The target is the N-terminal-borealin-like protein from Saccharomyces.

Target sequence: MIPALTPEERQKLRSAILHRMQLELETTEKLIENIKEETLKKLNLLQQPDATSAPQSKELIREVLEQEGRRIE

Starting binder: SNRVDAAIAWTRRRIRMYTRIFKILAGIDVDEVDEDKEVEVEPENPDDVKLLRTIRALRKLKRKLYAIKALL

Predicted structure:
């Protein structure tokens, strides 16, 4: 299929792929920054003497990853 | 944990996929895709330049994910 594309069709495909890729990148950047901030926040809580929720911290990280993972597809 | 590992694997797959797509669109041989190696071309098409920049941004995100993993 690709060898059969005209130069105009190839350029339209290039632009469409670029557009999709940039949307995915923006979504992924926001997800990763959110995961980073949530992870650092939870690690600060674990350093406190009465931090009681280490399993809850990992669960929150997992939930954030699952929620945003569906959007990254 | 497993979630960060999954995100790393996803990001690595995207880097390789978009590198292959870039090479196909640029008319370059596809058979060696190292996700960490910069593609050594100077494309004239502005969209190809943007594709390369976006692939570089994905490598930065991979490094951020590895940094997060190191905290866990």
């Amino acid at each position: 299929m690709i060898p059969a594309l005209t130069p105009e069709e190839r350029q339209k495909l290039r632009s469409a792929i670029l557009h999709r890729m940039q949307l995915e990148l923006e979504t992924t950047e926001k997800l990763i920054e959110n995961i980073k901030e949530e992870t650092l926040k939870k690690l600060n809580l674990l350093q406190q003497p009465d931090a009681t929720s280490a399993p809850q911290s990992k669960e929150l990280i997992r939930e954030v990853l699952e929620q945003e993972g569906r959007r990254i597809e | 944990s497993n979630r960060v590992d999954a995100a790393i694997a996803w990001t690595r797959r995207r880097i390789r996929m978009y590198t292959r797509i870039f090479k196909i669109l640029a008319g370059i041989d596809v058979d060696e895709v190292d996700e960490d190696k910069e593609v050594e071309v100077e494309p004239e098409n502005p969209d190809d330049v943007k594709l390369l920049r976006t692939i570089r941004a994905l490598r930065k995100l991979k490094r951020k994910l590895y940094a997060i993993k190191a905290l866990l």

Every structure and binding change here is a computer prediction, not a measurement.

## Variant 1: position 25

The starting binder, our first parent, has no reliable placement on the target, so the partners of its first-helix L25 are unknown. Does L to S at position 25 favour binding or disfavour it?

The prediction disfavours it, and the parent stays. Serine offers far less nonpolar surface than leucine, but this variant's placement is also uncertain, so no contact explains the loss.

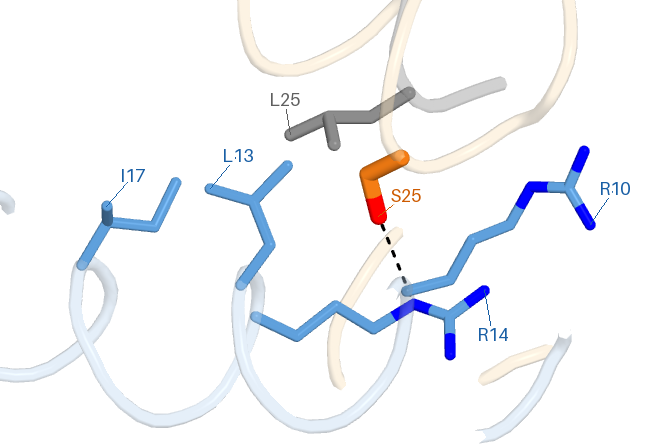
L to S at position 25 is shown with the old side chain in gray, the new in orange, and target R10, L13, R14 and I17 in blue. The close-ups each come from a single predicted structure, whose polar contacts are dashed; the text counts only contacts that most of the models share.

## Variant 2: position 50

The binder's K50, in its second helix, has no known partner. In what direction, if any, would K to L at position 50 move binding?

Predicted binding stays put. Trading a charge for a hydrophobic side chain leaves the docking unresolved, and the parent is kept.

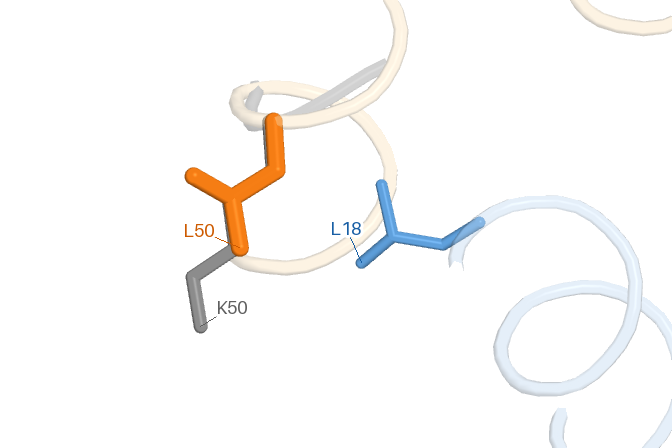
K to L at position 50 appears beside target L18, with the parent overlaid on the variant.

## Variant 3: position 48

Contacts are equally uncertain for the binder's second-helix D48. Please excuse the basic question, but what does D to E at position 48 do to affinity?

It reduces predicted affinity, so aspartate stays. Glutamate carries the same charge on a longer arm, and there is no dependable complex to show why that matters.

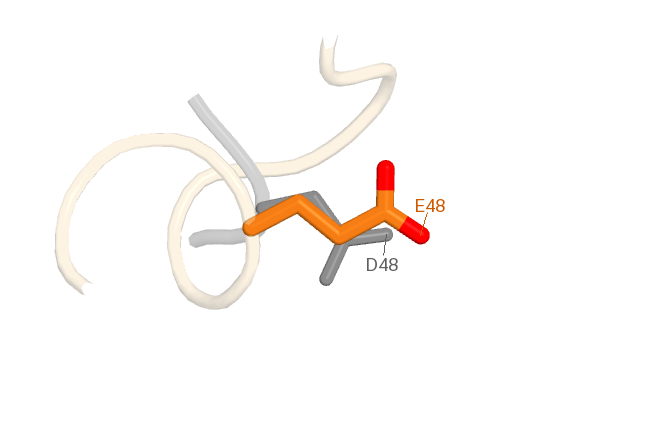
D to E at position 48 is overlaid, with no target residue near enough to draw.

## Variant 4: position 21

The binder's I21 lies in the first helix, its partners undefined. Does I to Q at position 21 favour binding or disfavour it?

Neither, the prediction suggests. The polar glutamine rests against target I17, but that contact brings no clear advantage, and the replacement is set aside.

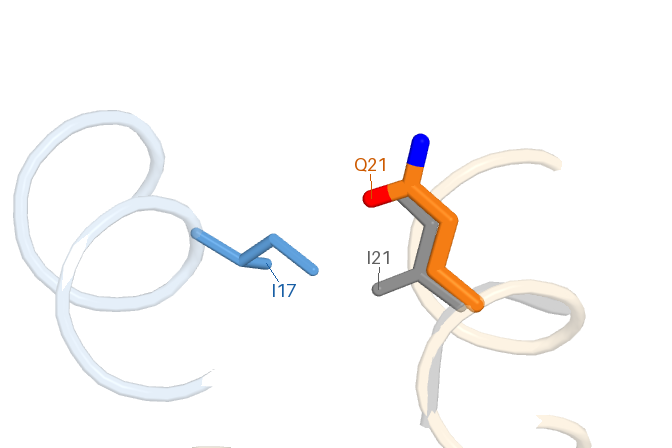
I to Q at position 21 is overlaid beside target I17.

## Variant 5: position 57

The binder's small A57, in the second helix, has no established contact. Which way, if any, would A to R at position 57 move binding?

Computed binding hardly moves, and the parent stays. Arginine lies against target L25 and forms a salt bridge with target E29. An exposed charge pair may only repay the cost of displacing water.

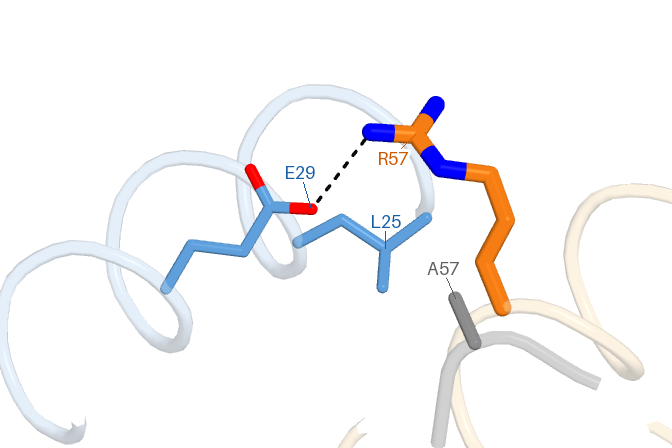
A to R at position 57 is shown with target L25 and E29.

## Variant 6: position 57

The parent still has A57, with no assignable neighbours on the target. What does A to Y at position 57 do to affinity?

It leaves predicted affinity about where it was. The large aromatic ring yields no trustworthy docking and is not carried forward.

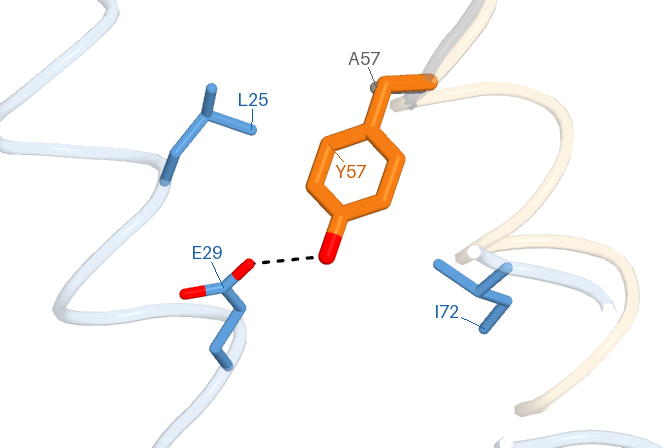
A to Y at position 57 is overlaid near target L25, E29 and I72.

## Variant 7: position 71

The binder's L71 ends the second helix, and what it touches is unresolved. Does L to S at position 71 favour binding or disfavour it?

Neither, it seems from the prediction, and leucine stays. With both complexes uncertain, the tie says little about what this position needs.

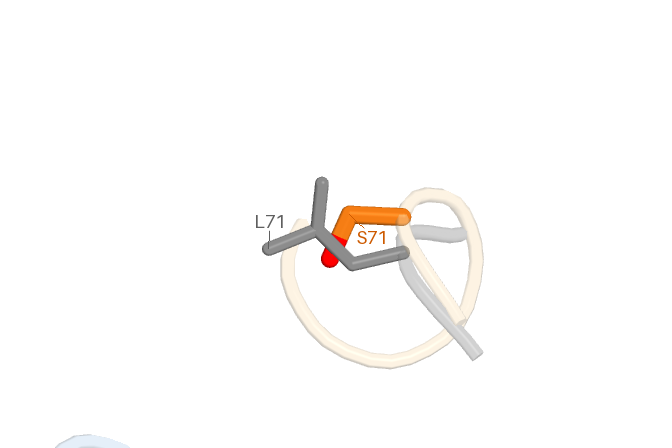
L to S at position 71 is overlaid, with no target residue within drawing range.

## Variant 8: position 51

The binder's second-helix L51 likewise has no settled partners. In what direction, if any, would L to M at position 51 move binding?

Sharply upward in the prediction, and this variant becomes the parent. The binder now has a defined placement, with M51 nestled against R14, I17, L18 and M21 of a target helix. Methionine is hydrophobic like leucine but unbranched and more flexible, which probably lets it fit among these side chains.

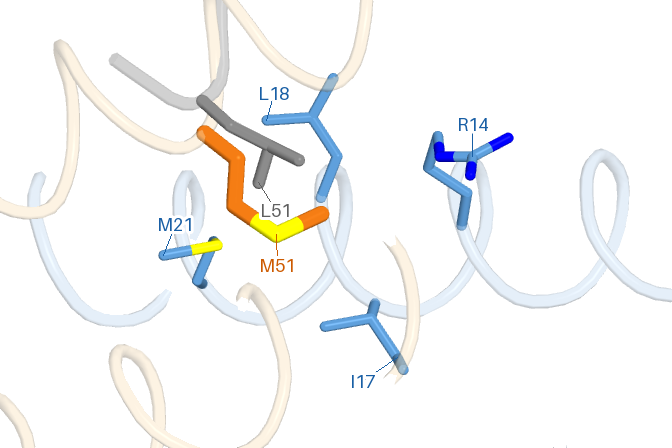
L to M at position 51 is shown among target R14, I17, L18 and M21.

## Variant 9: position 57

In the M51 parent, the binder's A57 touches target L25. What does A to K at position 57 do to affinity?

Expected affinity is essentially unchanged, so alanine stays. Lysine keeps the contact with target L25, presumably through its hydrocarbon stem, while the salt bridge from binder K64 to target E33 disappears.

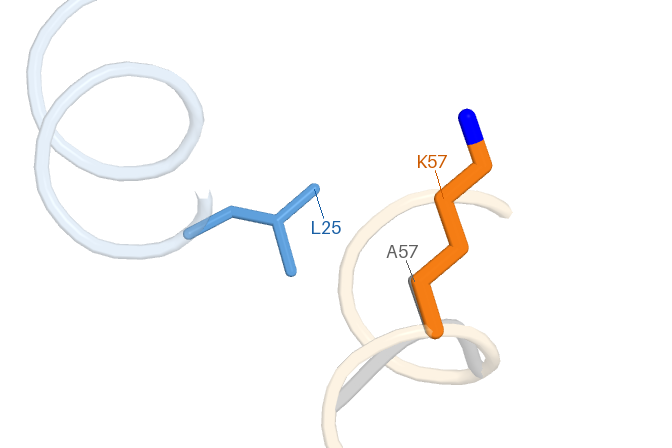
A to K at position 57 is overlaid beside target L25.

## Variant 10: position 24

The binder's first-helix I24 leans on target I2. Does I to F at position 24 favour binding or disfavour it?

Neither, as modelled, and the parent stands. Phenylalanine only grazes target L5 and R10, and binder K64 loses its bridge to target E33. The original isoleucine contact may therefore contribute little.

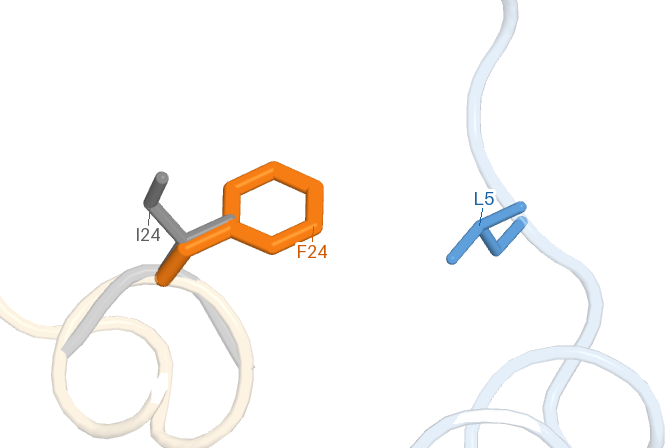
I to F at position 24 is overlaid near target L5.

## Variant 11: position 57

The binder's A57 meets target L25 with just a methyl group for a side chain. Which way, if any, would A to F at position 57 move binding?

Downward, by prediction, so the replacement is dropped. Phenylalanine still touches target L25, and binder R14 gains packing against target E24, but binder M51 loses target L18. A rigid ring may shift the helix where flexible lysine or arginine can bend away. Tyrosine's earlier tie came in a parent with no settled fit to disturb.

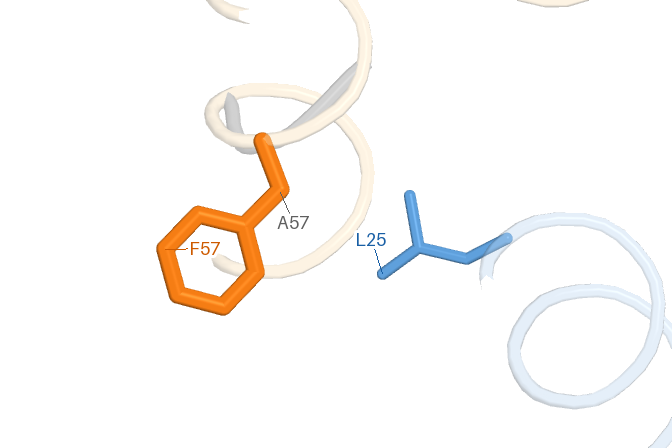
A to F at position 57 is overlaid next to target L25.

## Variant 12: position 18

The binder's first-helix Y18 presses against target I17, M21 and E24, and hydrogen-bonds to that glutamate. What does Y to I at position 18 do to affinity?

It greatly reduces predicted affinity, and tyrosine stays. The binder can no longer be placed reliably. Isoleucine lacks both the ring's reach and the hydroxyl, so it probably gives up packing and hydrogen bonding together.

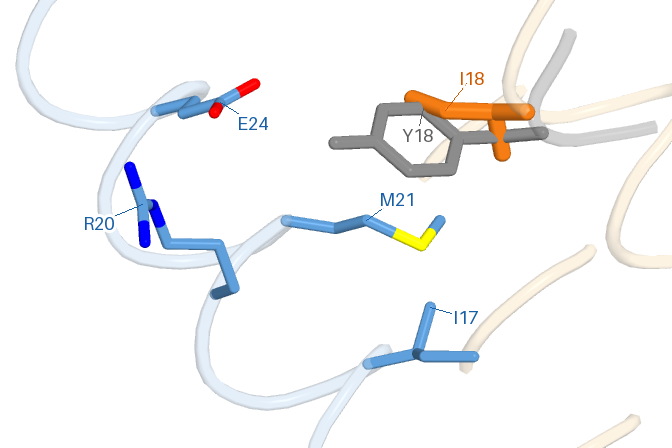
Y to I at position 18 is shown with target I17, R20, M21 and E24.

## Variant 13: position 4

Early in the first helix, the binder's V4 just brushes target I35. Does V to D at position 4 favour binding or disfavour it?

Neither is predicted, and valine remains. Aspartate brushes the same residue, while binder R3 loses its hydrogen bond to target N34. The position seems peripheral enough to tolerate a charge.

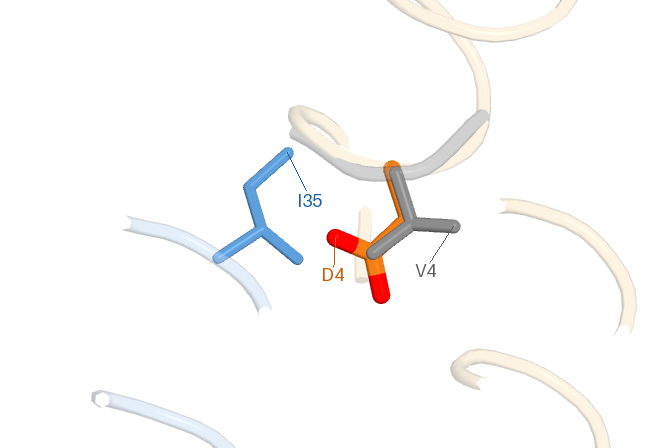
V to D at position 4 is overlaid near target I35.

## Variant 14: position 10

The binder's first-helix W10 lies against target E24 and T28. In what direction, if any, would W to K at position 10 move binding?

Modelled binding holds steady, and the parent is retained. Lysine finds no lasting partner. Binder R14 gains packing against target E24, perhaps compensating for the missing ring, and the bridge from binder K64 to target E33 is lost.

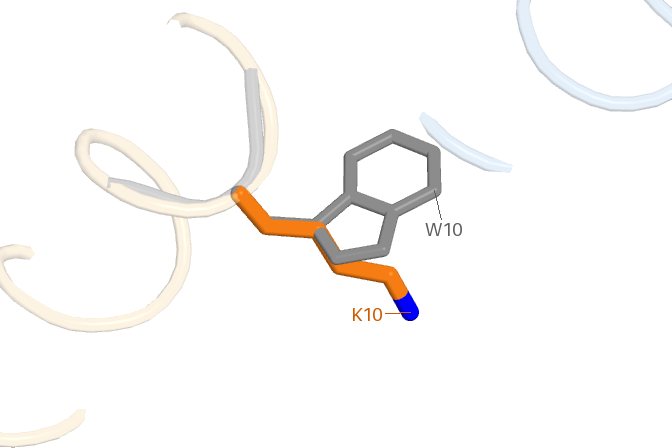
W to K at position 10 is overlaid, with no target residue close enough to show.

## Variant 15: position 3

The binder's first-helix R3 hydrogen-bonds to target N34, touches target I35 and I72, and forms a salt bridge with target E38. What does R to G at position 3 do to affinity?

It reduces computed affinity, so arginine stays. Glycine makes no consistent contact. The missing interactions are the likely cause, though glycine may also loosen the start of the helix.

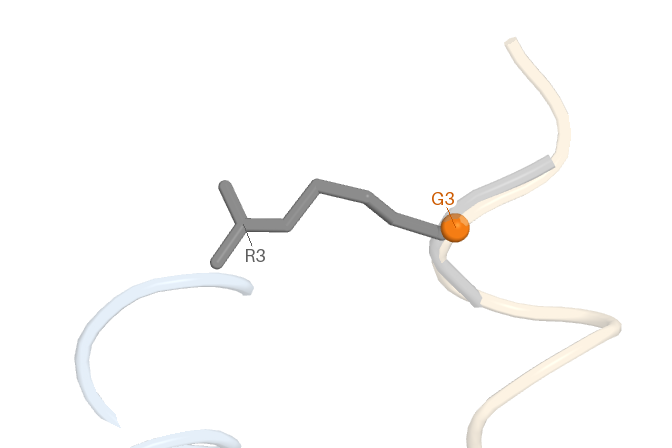
R to G at position 3 is overlaid, with no target residue near enough to include.

## Variant 16: position 47

The binder's second-helix D47 hydrogen-bonds to target Q11 and S15 and rests against target R14 and L18. Does D to L at position 47 favour binding or disfavour it?

Neither, according to the prediction, and aspartate remains. Leucine contacts target Q11, R14 and S15 without hydrogen bonds, while binder M51 loses target L18 and binder K64 its bridge to target E33. The new packing may offset these losses.

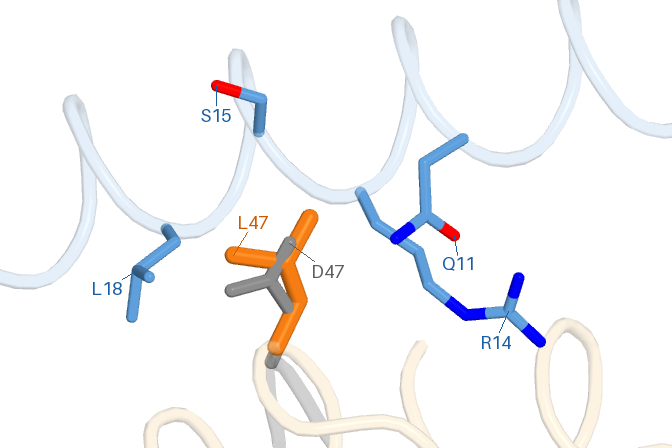
D to L at position 47 is shown with target Q11, R14, S15 and L18.

## Variant 17: position 14

The binder's own R14, in the first helix, forms a salt bridge with target E24. Which way, if any, would R to K at position 14 move binding?

Predicted binding stays level, and the parent is unchanged. Lysine keeps the bridge and also lies against the glutamate, suggesting that either positive side chain serves. Binder K60 and K64 gain contact with target I72, and binder A67 with target E68, to no evident benefit.

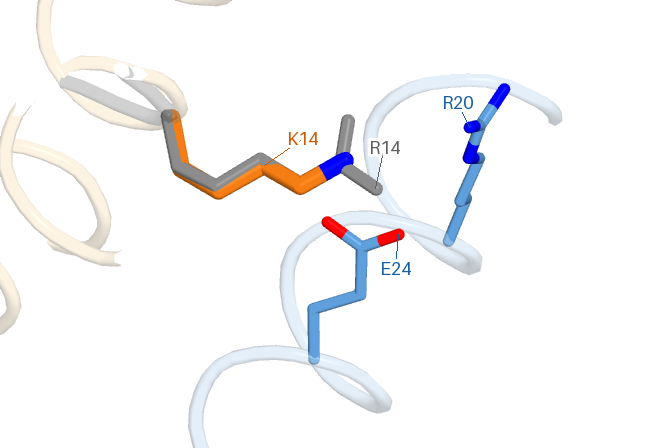
R to K at position 14 is overlaid near target R20 and E24.

## Variant 18: position 45

In the loop before the second helix, the binder's N45 hydrogen-bonds to target Q11 and sits against target R14. What does N to S at position 45 do to affinity?

It lowers expected affinity, and asparagine is kept. Serine loses the hydrogen bond and only skims target R14, while binder D48 stops packing against that arginine. Serine is probably too short to support this polar cluster.

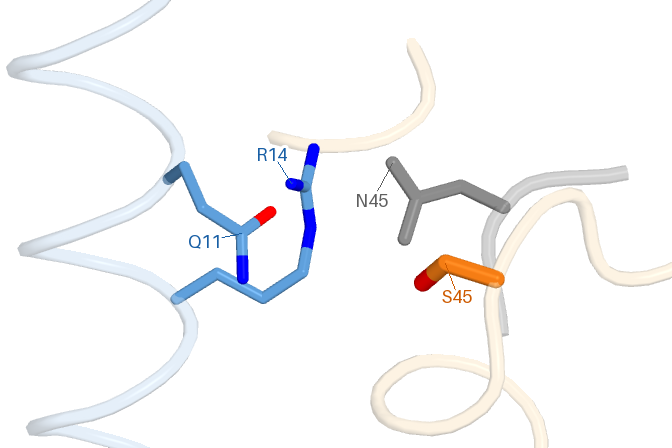
N to S at position 45 is shown with target Q11 and R14.

## Variant 19: position 72

The binder's terminal L72, just past the second helix, touches target T39. Does L to Q at position 72 favour binding or disfavour it?

The prediction favours it, and this variant becomes the parent. Glutamine keeps the contact with target T39 and adds a hydrogen bond to it. An amide likely suits the polar threonine better than leucine's hydrocarbon does.

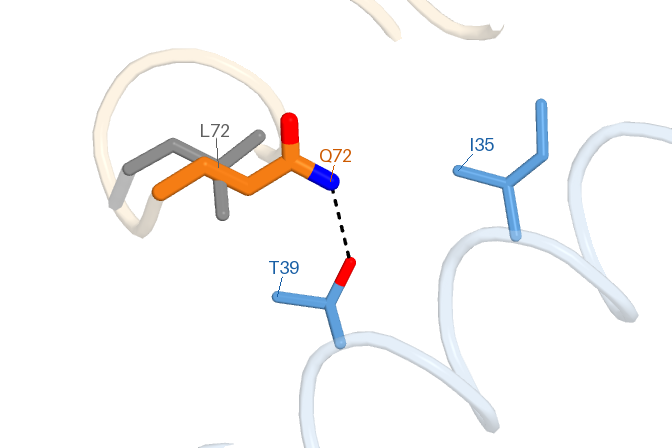
L to Q at position 72 is overlaid near target I35 and T39.

## What the predictions favour

The best design overall combines L to M at position 51 with L to Q at position 72. It has a confidently modelled interface and is predicted to bind far better than the start.

Its sequence: SNRVDAAIAWTRRRIRMYTRIFKILAGIDVDEVDEDKEVEVEPENPDDVKMLRTIRALRKLKRKLYAIKALQ

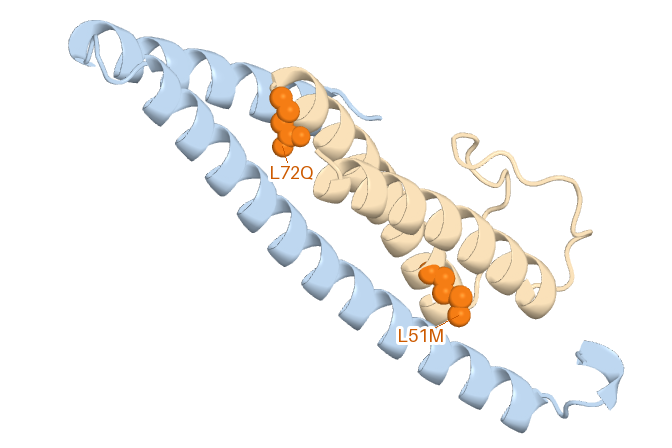
The whole final complex is shown with the target in pale blue, the binder in pale orange, and side chains that differ from the start as orange spheres.

The predictions favour a binder that covers the hydrophobic patch around target I17, L18 and M21. Two binder positions stand out: flexible, nonpolar methionine at 51, and tyrosine at 18, which both packs there and hydrogen-bonds to target E24. Hydrophobicity alone seems insufficient, since leucine at 51 and isoleucine at 18 fare far worse. Nearby, binder position 25 prefers leucine to serine, and in the best design it lies against target L13 and R14.

Toward the ends of the interface, the predictions favour polar side chains long enough to reach a partner: binder N45 for target Q11, binder R3 for target N34, and binder Q72 for target T39. Binder positions 4, 10, 14, 24 and 47 tolerate the replacements tried, and an extra contact or salt bridge does not by itself promise a gain.

The changes to avoid, on these predictions, are removing the binder's tyrosine at 18, shrinking its side chains at 3, 25 or 45, and placing phenylalanine at 57. Lengthening aspartate to glutamate at 48 is also disfavoured, although that comparison comes from a binder with no settled placement.